Antibody variants against the nucleotide exchange factor GrpE

The starting design is an antibody Fv modelled against a largely helical patch of GrpE from Actinomycetes.

Starting design: VH: QVQLQESGPGLVKPSETLSLTCTVSGFSVSDYLHHWVRQAPGKGLEWLGVIDDEGDTEYNTPFTSRLTISVDTSKNQFSLKLSSVTAADTAVYYCARQKHGGLDHWGQGTLVTVSS VL: EIVLTQSPDFQSVTPKEKVTITCRASQSLGGGLHWYQQKPDQSPKLLIKHASQSQSGIPSRFSGSGSGTDFTLTINSLEAEDAATYYCQQLNIDQSTFGQGTKLEIK

Target: MIQPSETGVETIADELLDQALAERRALVQLCVYAMDRARSSGVVERIEEGLAGIGVTAVRPDGQRFDPSRHEAGGTVQTDDPTLDGLVAETEVVGFSDRGRTLRAPIVTVYTAR

Predicted structure:
């Protein structure tokens, strides 16, 4: 027994949702591109807060323990302070998460005790 | 060392203009967004407004007719003027820096009393 | 017009207990909520940014969670020095607001 197909209204709603999600993704990508290249920290701060408002958060794990499952190491920094060993010294490339899913991992430098 | 410090008169007469300056050190005022926040005695924090690195401002809606925030990059300072003050404007006034979300450094605060 | 409502307004707490403070927004913030601690006669101090990201130098017993309209600050094992007033803040492009505050006292 064949069930009747759904109305064209449901098909149009699915298409509009798909378009909205694609447009959101494109705007997020554009904002990330702008943040990577902005020369003004005010521009970076404004875009970052706007992205956070829709669930896209910048990830700068400075001062946290380096975690190779979540961070990419781009280099090391020597330190005389053993309490810093293995901590993230600086975020070189900002990571991003979208509502809990990684868009890109941050690239960081890591402290190494002498 | 990152530091912000508020300065200005601690006593202002009703109907006059409250004027404060925040002097920053350890960074350039032109590199960040800067905020004014106040706290009436025994009360919570109240956001007043922000100025960005281009000199553009946004003010808390009730204050738009009375508040001016400005920046002087040559002195590494930003300022607040609040006109037509009343006793309700008595508060501790804080300046603060925005860095990577949130207000990461605050001044010590300065008490301004509006009284005859 | 975004209103942040904290709960509770006041709580008397025992050291070593887990303490939970909530912040509810009148409209969705995504992850754009920040938490501050203010001890008596001191300036506020940033604890958590963007709902769950700990500020550098903040003790690990402090954590934040939530998104949208409901957010939580948790102190996993309270220390005596954590007696303070805690504020949430939303900071968007146009306007910022603070919650009314939550005061914690030690029993």
């Amino acid at each position: 027994m064949i069930q009747p197909s759904e109305t064209g209204v449901e098909t149009i709603a699915d298409e509009l949702l798909d378009q909205a999600l694609a447009e959101r993704r494109a705007l997020v990508q554009l904002c990330v591109y702008a943040m990577d290249r902005a020369r003004s920290s005010g521009v970076v701060e404004r875009i970052e807060e706007g992205l956070a408002g829709i669930g896209v958060t910048a990830v700068r794990p400075d001062g946290q323990r380096f975690d190779p499952s979540r961070h990419e190491a781009g280099g090391t920094v020597q330190t005389d302070d053993p309490t810093l060993d293995g901590l993230v010294a600086e975020t070189e490339v900002v990571g991003f998460s979208d509502r809990g899913r990684t868009l890109r991992a941050p690239i960081v430098t890591v402290y190494t005790a002498r | 060392q990152v530091q912000l410090q508020e300065s200005g008169p601690g006593l202002v007469k009703p109907s006059e203009t409250l004027s404060l300056t925040c002097t920053v050190s350890g960074f350039s005022v032109s590199d960040y967004l800067h905020h004014w926040v106040r706290q009436a005695p025994g009360k919570g924090l109240e956001w007043l407004g922000v100025i960005d690195d281009e000199g553009d401002t946004e003010y808390n809606t009730p204050f738009t007719s009375r508040l001016t925030i400005s920046v002087d990059t040559s002195k590494n300072q930003f300022s607040l003027k609040l006109s037509s003050v009343t006793a309700a404007d008595t508060a501790v006034y804080y300046c603060a820096r925005q860095k990577h979300g949130g207000l990461d450094h605050w001044g010590q605060g300065t008490l301004v009393t509006v009284s005859s | 017009e975004i209103v942040l409502t904290q709960s509770p307004d006041f709580q008397s707490v025992t050291p070593k207990e887990k303490v939970t403070i909530t912040c509810r927004a009148s409209q969705s913030l995504g992850g754009g909520l920040h938490w501050y601690q203010q001890k008596p006669d001191q300036s506020p101090k940033l604890l958590i940014k963007h709902a769950s990201q700990s500020q550098s130098g903040i003790p690990s017993r402090f954590s934040g969670s939530g998104s949208g309209t409901d957010f939580t600050l948790t102190i996993n094992s309270l220390e005596a020095e954590d007696a303070a007033t805690y504020y949430c803040q939303q900071l968007n492009i146009d306007q910022s607001t603070f919650g009314q505050g939550t005061k914690l006292e030690i029993k």

Numbering is sequential along each chain. H: and L: mark the heavy and light chains, and unprefixed residues belong to GrpE.

H:Asp31 and H:Asp53 hydrogen-bond to Ser41 and Ser40 respectively, while H:Leu33, H:His100 and H:Gly101 gather around Glu45. Farther along the helix, L:His50 meets Glu48, Glu49 and Ala52, and the CDR-L1 backbone bonds to Ala52 and Gly53. All structures and outcomes in this ranked series come from computation, not experiment. Each variant is built on the reference, the best design so far, and compared with it.

1. What does H:Y32K/L:G31L do to the starting design? Prediction: Computed binding goes up, making this the reference. L:Leu31 keeps glycine's backbone bond to Ala52 and adds packing against Gly55 and Thr57, whereas H:Lys32, like the tyrosine, only grazes Ser41. The added nonpolar surface is a plausible cause, though neither mutation is tested alone.

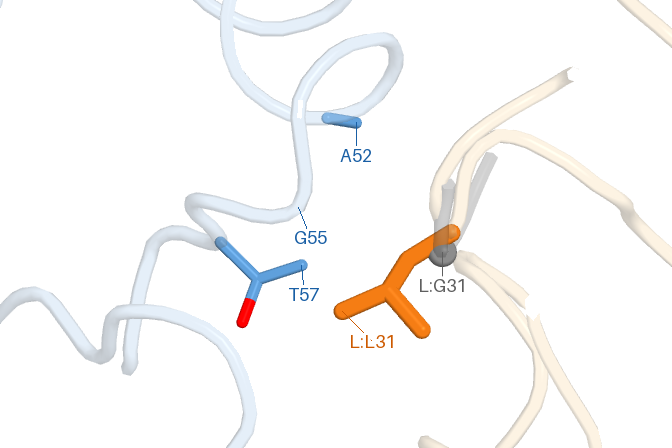
L:G31L beside Ala52, Gly55 and Thr57, with the old side chain gray, the new one orange and target residues blue. These views use one predicted model apiece and draw its polar contacts as dashes; the discussion ignores those that don't recur across predictions.

2. How does H:D52E/H:D53N/L:Q53M fare? Prediction: It is expected to hurt. H:Glu52 preserves the salt bridge to Arg46, and L:Met53 stays peripheral. H:Asn53 still bonds to Ser40 and Gly42 but loses aspartate's packing and its bond to the Ser41 backbone. A negative charge may better suit the exposed amides at this helix's start.

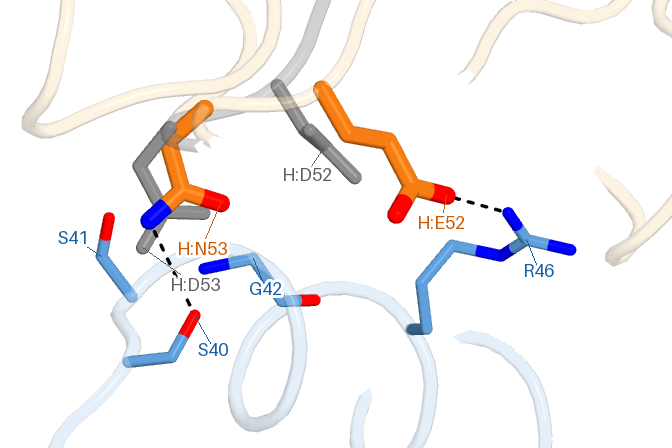
H:D53N and H:D52E with Ser40, Ser41, Gly42 and Arg46.

3. What follows from H:D53E/L:G30P/L:L31D? Prediction: Computed binding goes down sharply, and no reliable pose emerges. Glutamate may be too long for the Ser40 site, proline may distort the backbone that bonded to Gly53, and aspartate puts charge where leucine packed. Their effects cannot be separated.

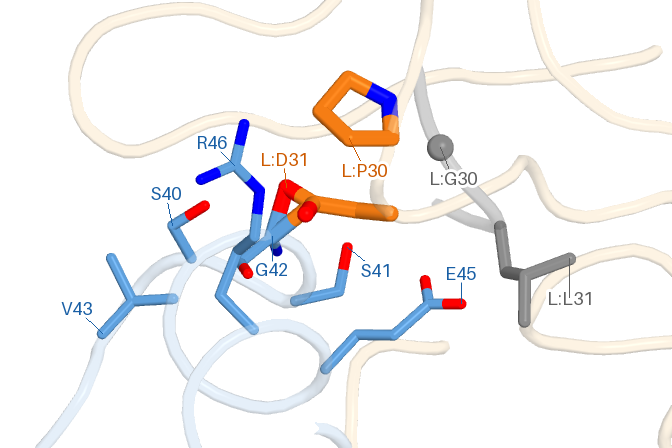
L:L31D and L:G30P, reference overlaid, with Ser40 to Val43, Glu45 and Arg46.

4. What about H:S30A/H:G101V/L:G30K? Prediction: These mutations are expected to hurt badly, leaving the antibody's placement uncertain. H:Ser30 had little contact, but H:Gly101 and L:Gly30 made backbone bonds to Glu45 and Gly53 respectively. Side chains could crowd those close approaches.

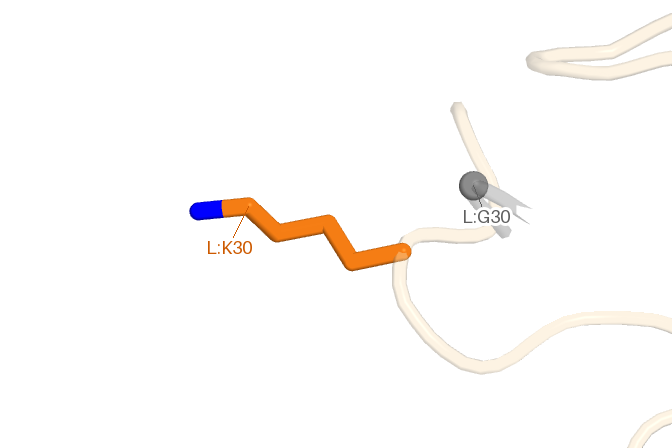
L:G30K, reference overlaid, with no target residue drawn.

5. How does H:L33Y/H:H100S/L:H34N compare? Prediction: Computed binding goes far down, with no dependable structure to inspect. In the reference, H:Leu33 rests against Gly42 and Glu45, H:His100 lies against Arg60, and L:His34 bonds to Glu49. Resizing all three may disturb the fit along the helix.

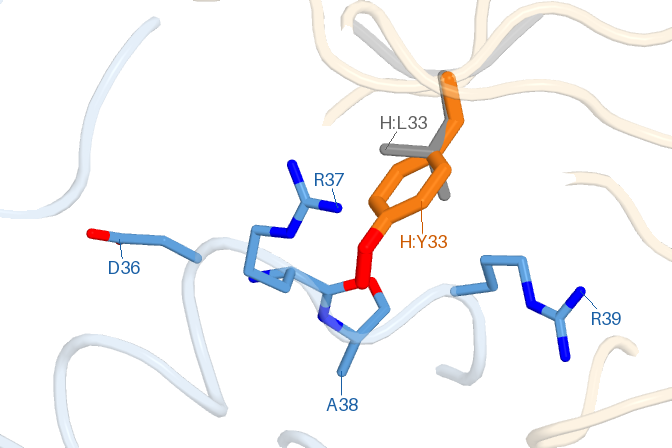
H:L33Y, reference overlaid, with Asp36, Arg37, Ala38 and Arg39.

6. What happens with H:D52Y/L:L29K/L:G32N? Prediction: This set is expected to help and becomes the reference. H:Tyr52 trades the Arg46 salt bridge for a hydrogen bond and packs against Gly42. Where glycine hardly touched, L:Asn32 fits against Glu49 and Ala52 and bonds to the Glu49 backbone; L:Lys29 stays marginal. The closer fit may outweigh hydrogen bonds lost elsewhere to Glu49 and Gly53.

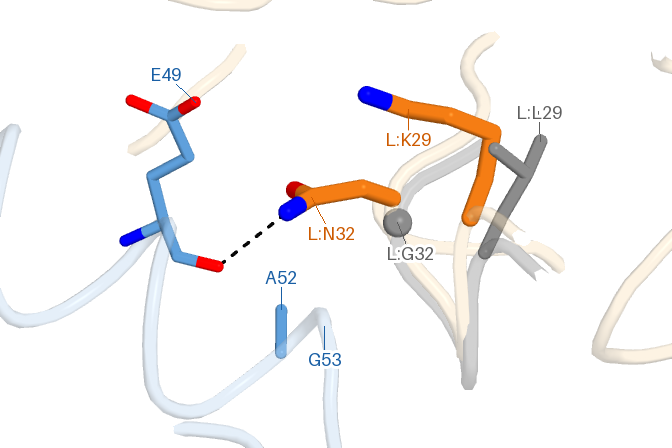
L:G32N and L:L29K near Glu49, Ala52 and Gly53.

7. What does H:H100F/H:G101D do in CDR-H3? Prediction: Computed binding goes down steeply, and the pose is unresolved. Phenylalanine cannot reproduce histidine's hydrogen bond to Arg60, while aspartate brings bulk and negative charge to where glycine bonded to Glu45. Either could be responsible.

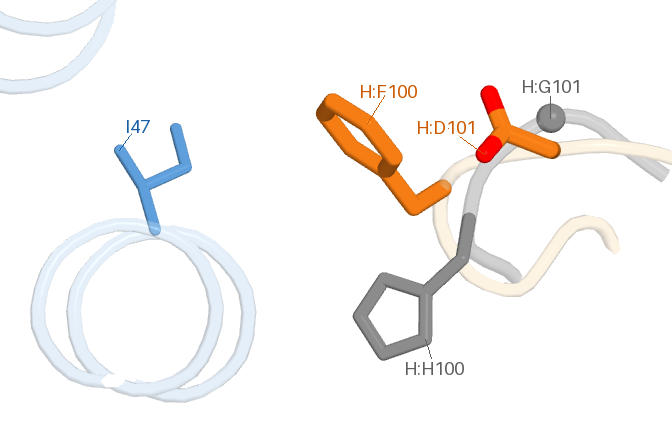
H:H100F and H:G101D, reference overlaid, with Ile47.

8. And H:H100N/L:N32K? Prediction: The pair is expected to hurt greatly, and the modelled complex is unreliable. Asparagine may not replace histidine's ring against Arg60. Lysine, despite complementing Glu49 in charge, may be too long for the space L:Asn32 occupied.

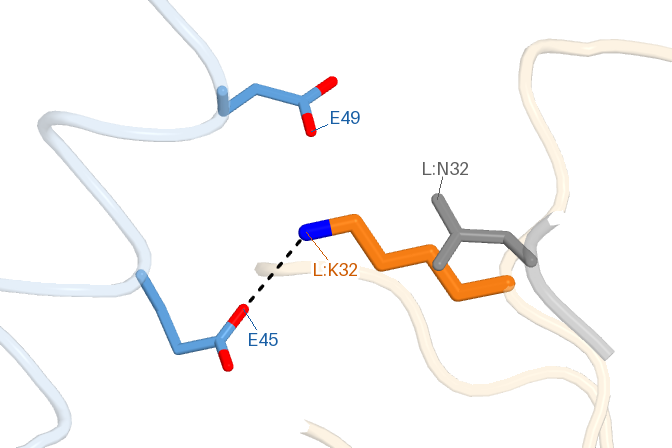
L:N32K, reference overlaid, with Glu45 and Glu49.

9. Where does H:D31N/L:D94E rank? Prediction: Computed binding goes down. H:Asn31 retains the backbone bond to Ser41, and neither L:Asp94 nor L:Glu94 makes lasting contact. Hydrogen bonds even appear elsewhere, so the contacts do not explain the decline.

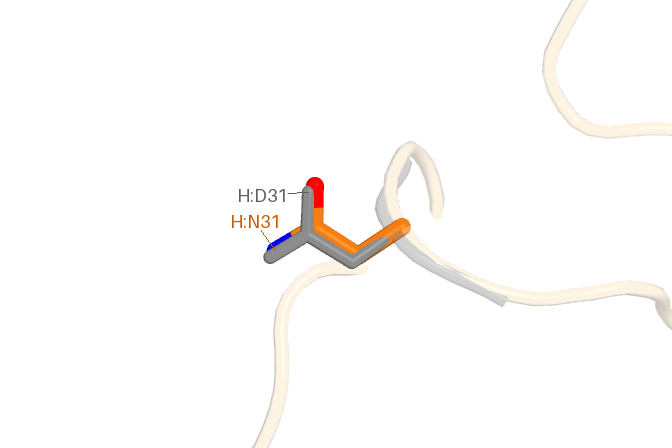
H:D31N, with no target residue drawn.

10. What is the effect of H:K32Y/H:E58F/L:L91K? Prediction: Computed binding goes up, and this variant is the new reference. The restored H:Tyr32 and L:Lys91 only brush Ser41 and Glu49, like their predecessors, while H:Phe58 comes just within reach of Arg46. H:Asp53 gains a bond to Ser41 and L:Leu31 gains packing against Ala52, so the benefit may be indirect.

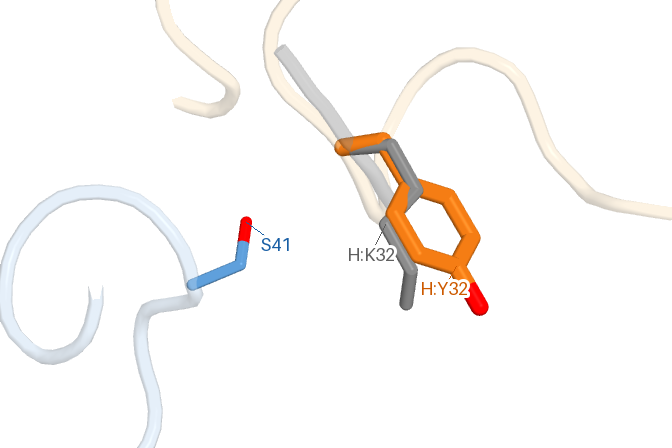
H:K32Y next to Ser41.

11. How does H:L33S/L:L31M perform? Prediction: It is expected to hurt severely. H:Ser33 gives up leucine's packing against Glu45, and L:Met31 keeps the Ala52 backbone bond but packs only against Gly55 and Thr57. New salt bridges to Arg46 and Glu49 apparently cannot compensate.

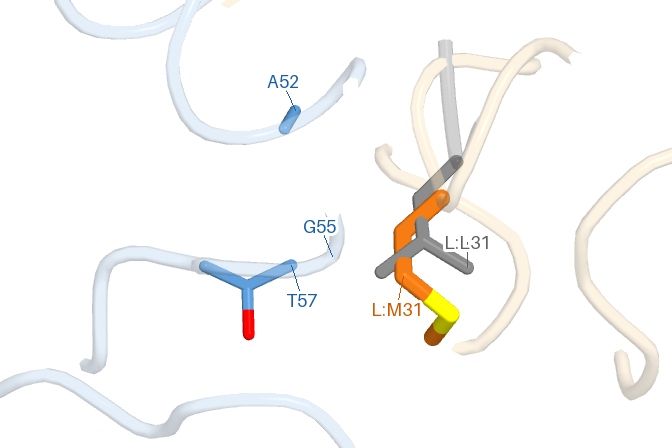
L:L31M with Ala52, Gly55 and Thr57.

12. What comes of H:H100R/L:K91R/L:N92Y? Prediction: Computed binding goes down a long way. H:Arg100 keeps the backbone bond to Glu45 but replaces histidine's hydrogen bond to Arg60 with a close approach of positive charges. That repulsion may outweigh the salt bridge L:Arg91 gains with Glu49. L:Tyr92 remains on the fringe.

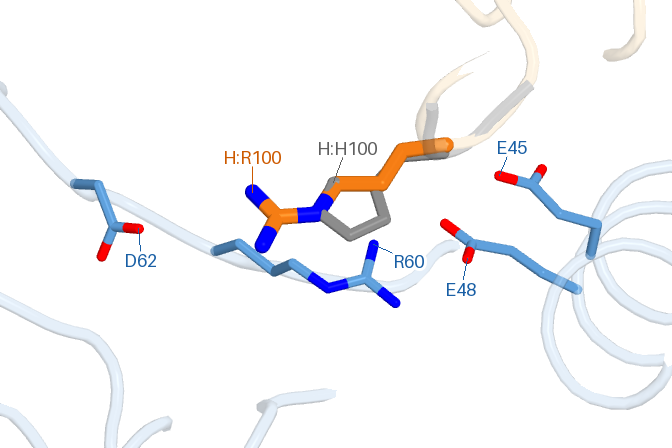
H:H100R among Glu45, Glu48, Arg60 and Asp62.

13. Does H:D31S/H:Y52N/H:F58L help or hurt? Prediction: The combination is expected to hurt. H:Ser31 maintains the backbone bond to Ser41, but H:Asn52 loses tyrosine's packing against Gly42 and Arg46, and H:Leu58 loses a faint touch on Arg46. The smaller side chains probably leave this patch less covered.

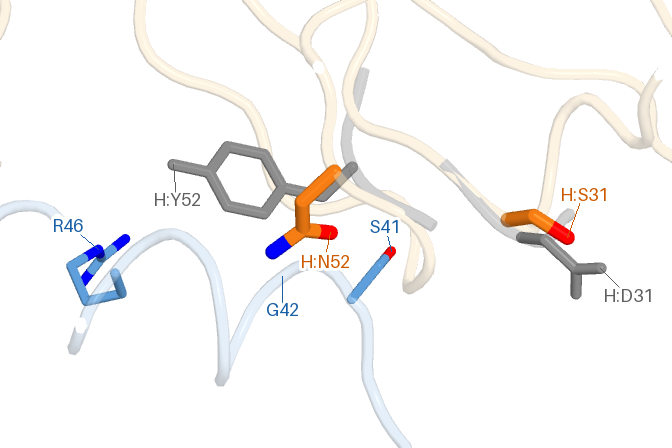
H:Y52N and H:D31S with Ser41, Gly42 and Arg46.

14. What about H:L33S/H:Y52D/L:Q53E? Prediction: Computed binding goes down heavily. H:Ser33 and H:Asp52 no longer hold the target, forfeiting packing against Glu45, Gly42 and Arg46, and L:Glu53 loses glutamine's bond to the Ala58 backbone. Both variants carrying H:L33S fall far, suggesting that serine is too small there.

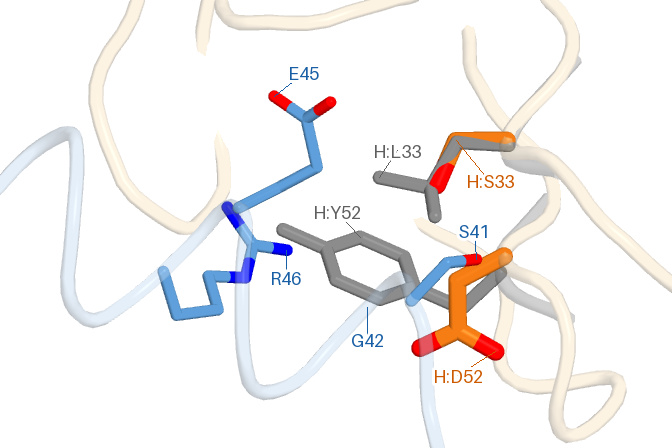
H:Y52D and H:L33S with Ser41, Gly42, Glu45 and Arg46.

15. How does H:L33Y/H:D53N/L:K91R turn out? Prediction: Together these are expected to hurt. H:Tyr33 still covers Glu45 and L:Arg91 gains a salt bridge to Glu49, but H:Asn53 loses aspartate's whole network with Ser40, Ser41 and Gly42. As in variant 2, that loss is a likely contributor.

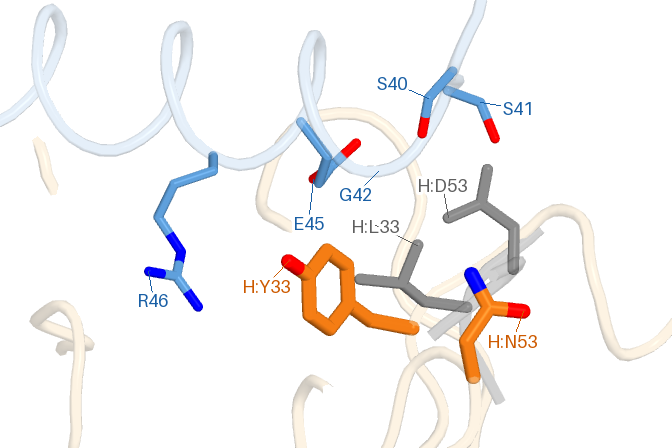
H:L33Y and H:D53N with Ser40 to Gly42, Glu45 and Arg46.

16. What does L:N32L/L:K91G do? Prediction: Computed binding goes down. L:Leu32 packs against Glu49 and Ala52 as asparagine did, but its nonpolar side chain cannot bond to the Glu49 backbone, which may account for the drop. L:Gly91 also loses lysine's glancing contact with Glu49.

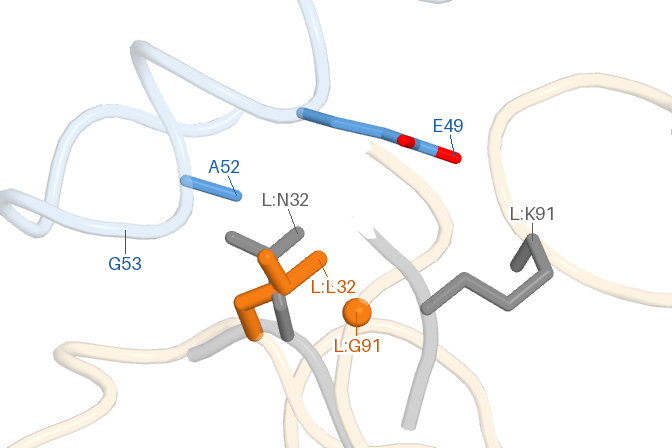
L:N32L and L:K91G near Glu49, Ala52 and Gly53.

The best design overall is variant 10: VH: QVQLQESGPGLVKPSETLSLTCTVSGFSVSDYLHHWVRQAPGKGLEWLGVIYDEGDTFYNTPFTSRLTISVDTSKNQFSLKLSSVTAADTAVYYCARQKHGGLDHWGQGTLVTVSS VL: EIVLTQSPDFQSVTPKEKVTITCRASQSKGLNLHWYQQKPDQSPKLLIKHASQSQSGIPSRFSGSGSGTDFTLTINSLEAEDAATYYCQQKNIDQSTFGQGTKLEIK

It differs from the start by H:D52Y/H:E58F/L:L29K/L:G31L/L:G32N/L:L91K. Its computed binding is far better, and its interface is modelled with confidence.

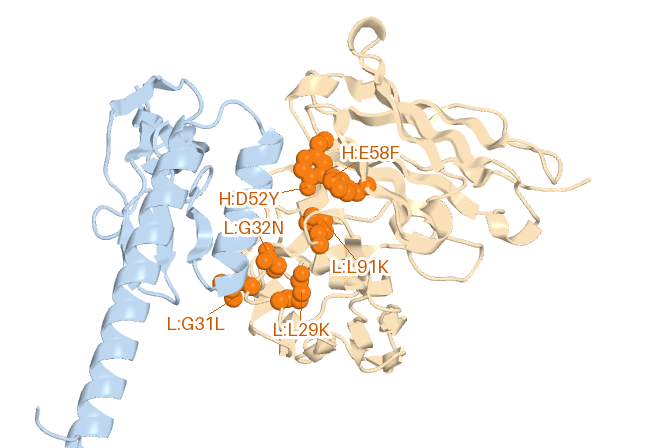
The final complex, with GrpE pale blue, the antibody pale orange and side chains that differ from the start as orange spheres.

The predictions favor a close fit along GrpE's helix, although each preference is inferred from grouped mutations. At one end, they favor the short acidic H:Asp53 bonding to Ser40 through Gly42, with aromatic H:Tyr52 over Gly42 and Arg46. Around Glu45, they favor nonpolar bulk at H:Leu33, a hydrogen bond from H:Gln98, and backbone bonds from H:Gly101 and H:His100, whose polar ring also meets Arg60. At the other end, they favor nonpolar L:Leu31 against Ala52, Gly55 and Thr57, and the compact amide of L:Asn32 at the Glu49 backbone.

They disfavor shrinking H:Leu33 or H:Tyr52, replacing H:Asp53 or H:His100, adding side chains at H:Gly101 or L:Gly30, and placing positive charge beside Arg60. Extra salt bridges to Arg46 or Glu49 are not expected to make up for lost packing and hydrogen bonds.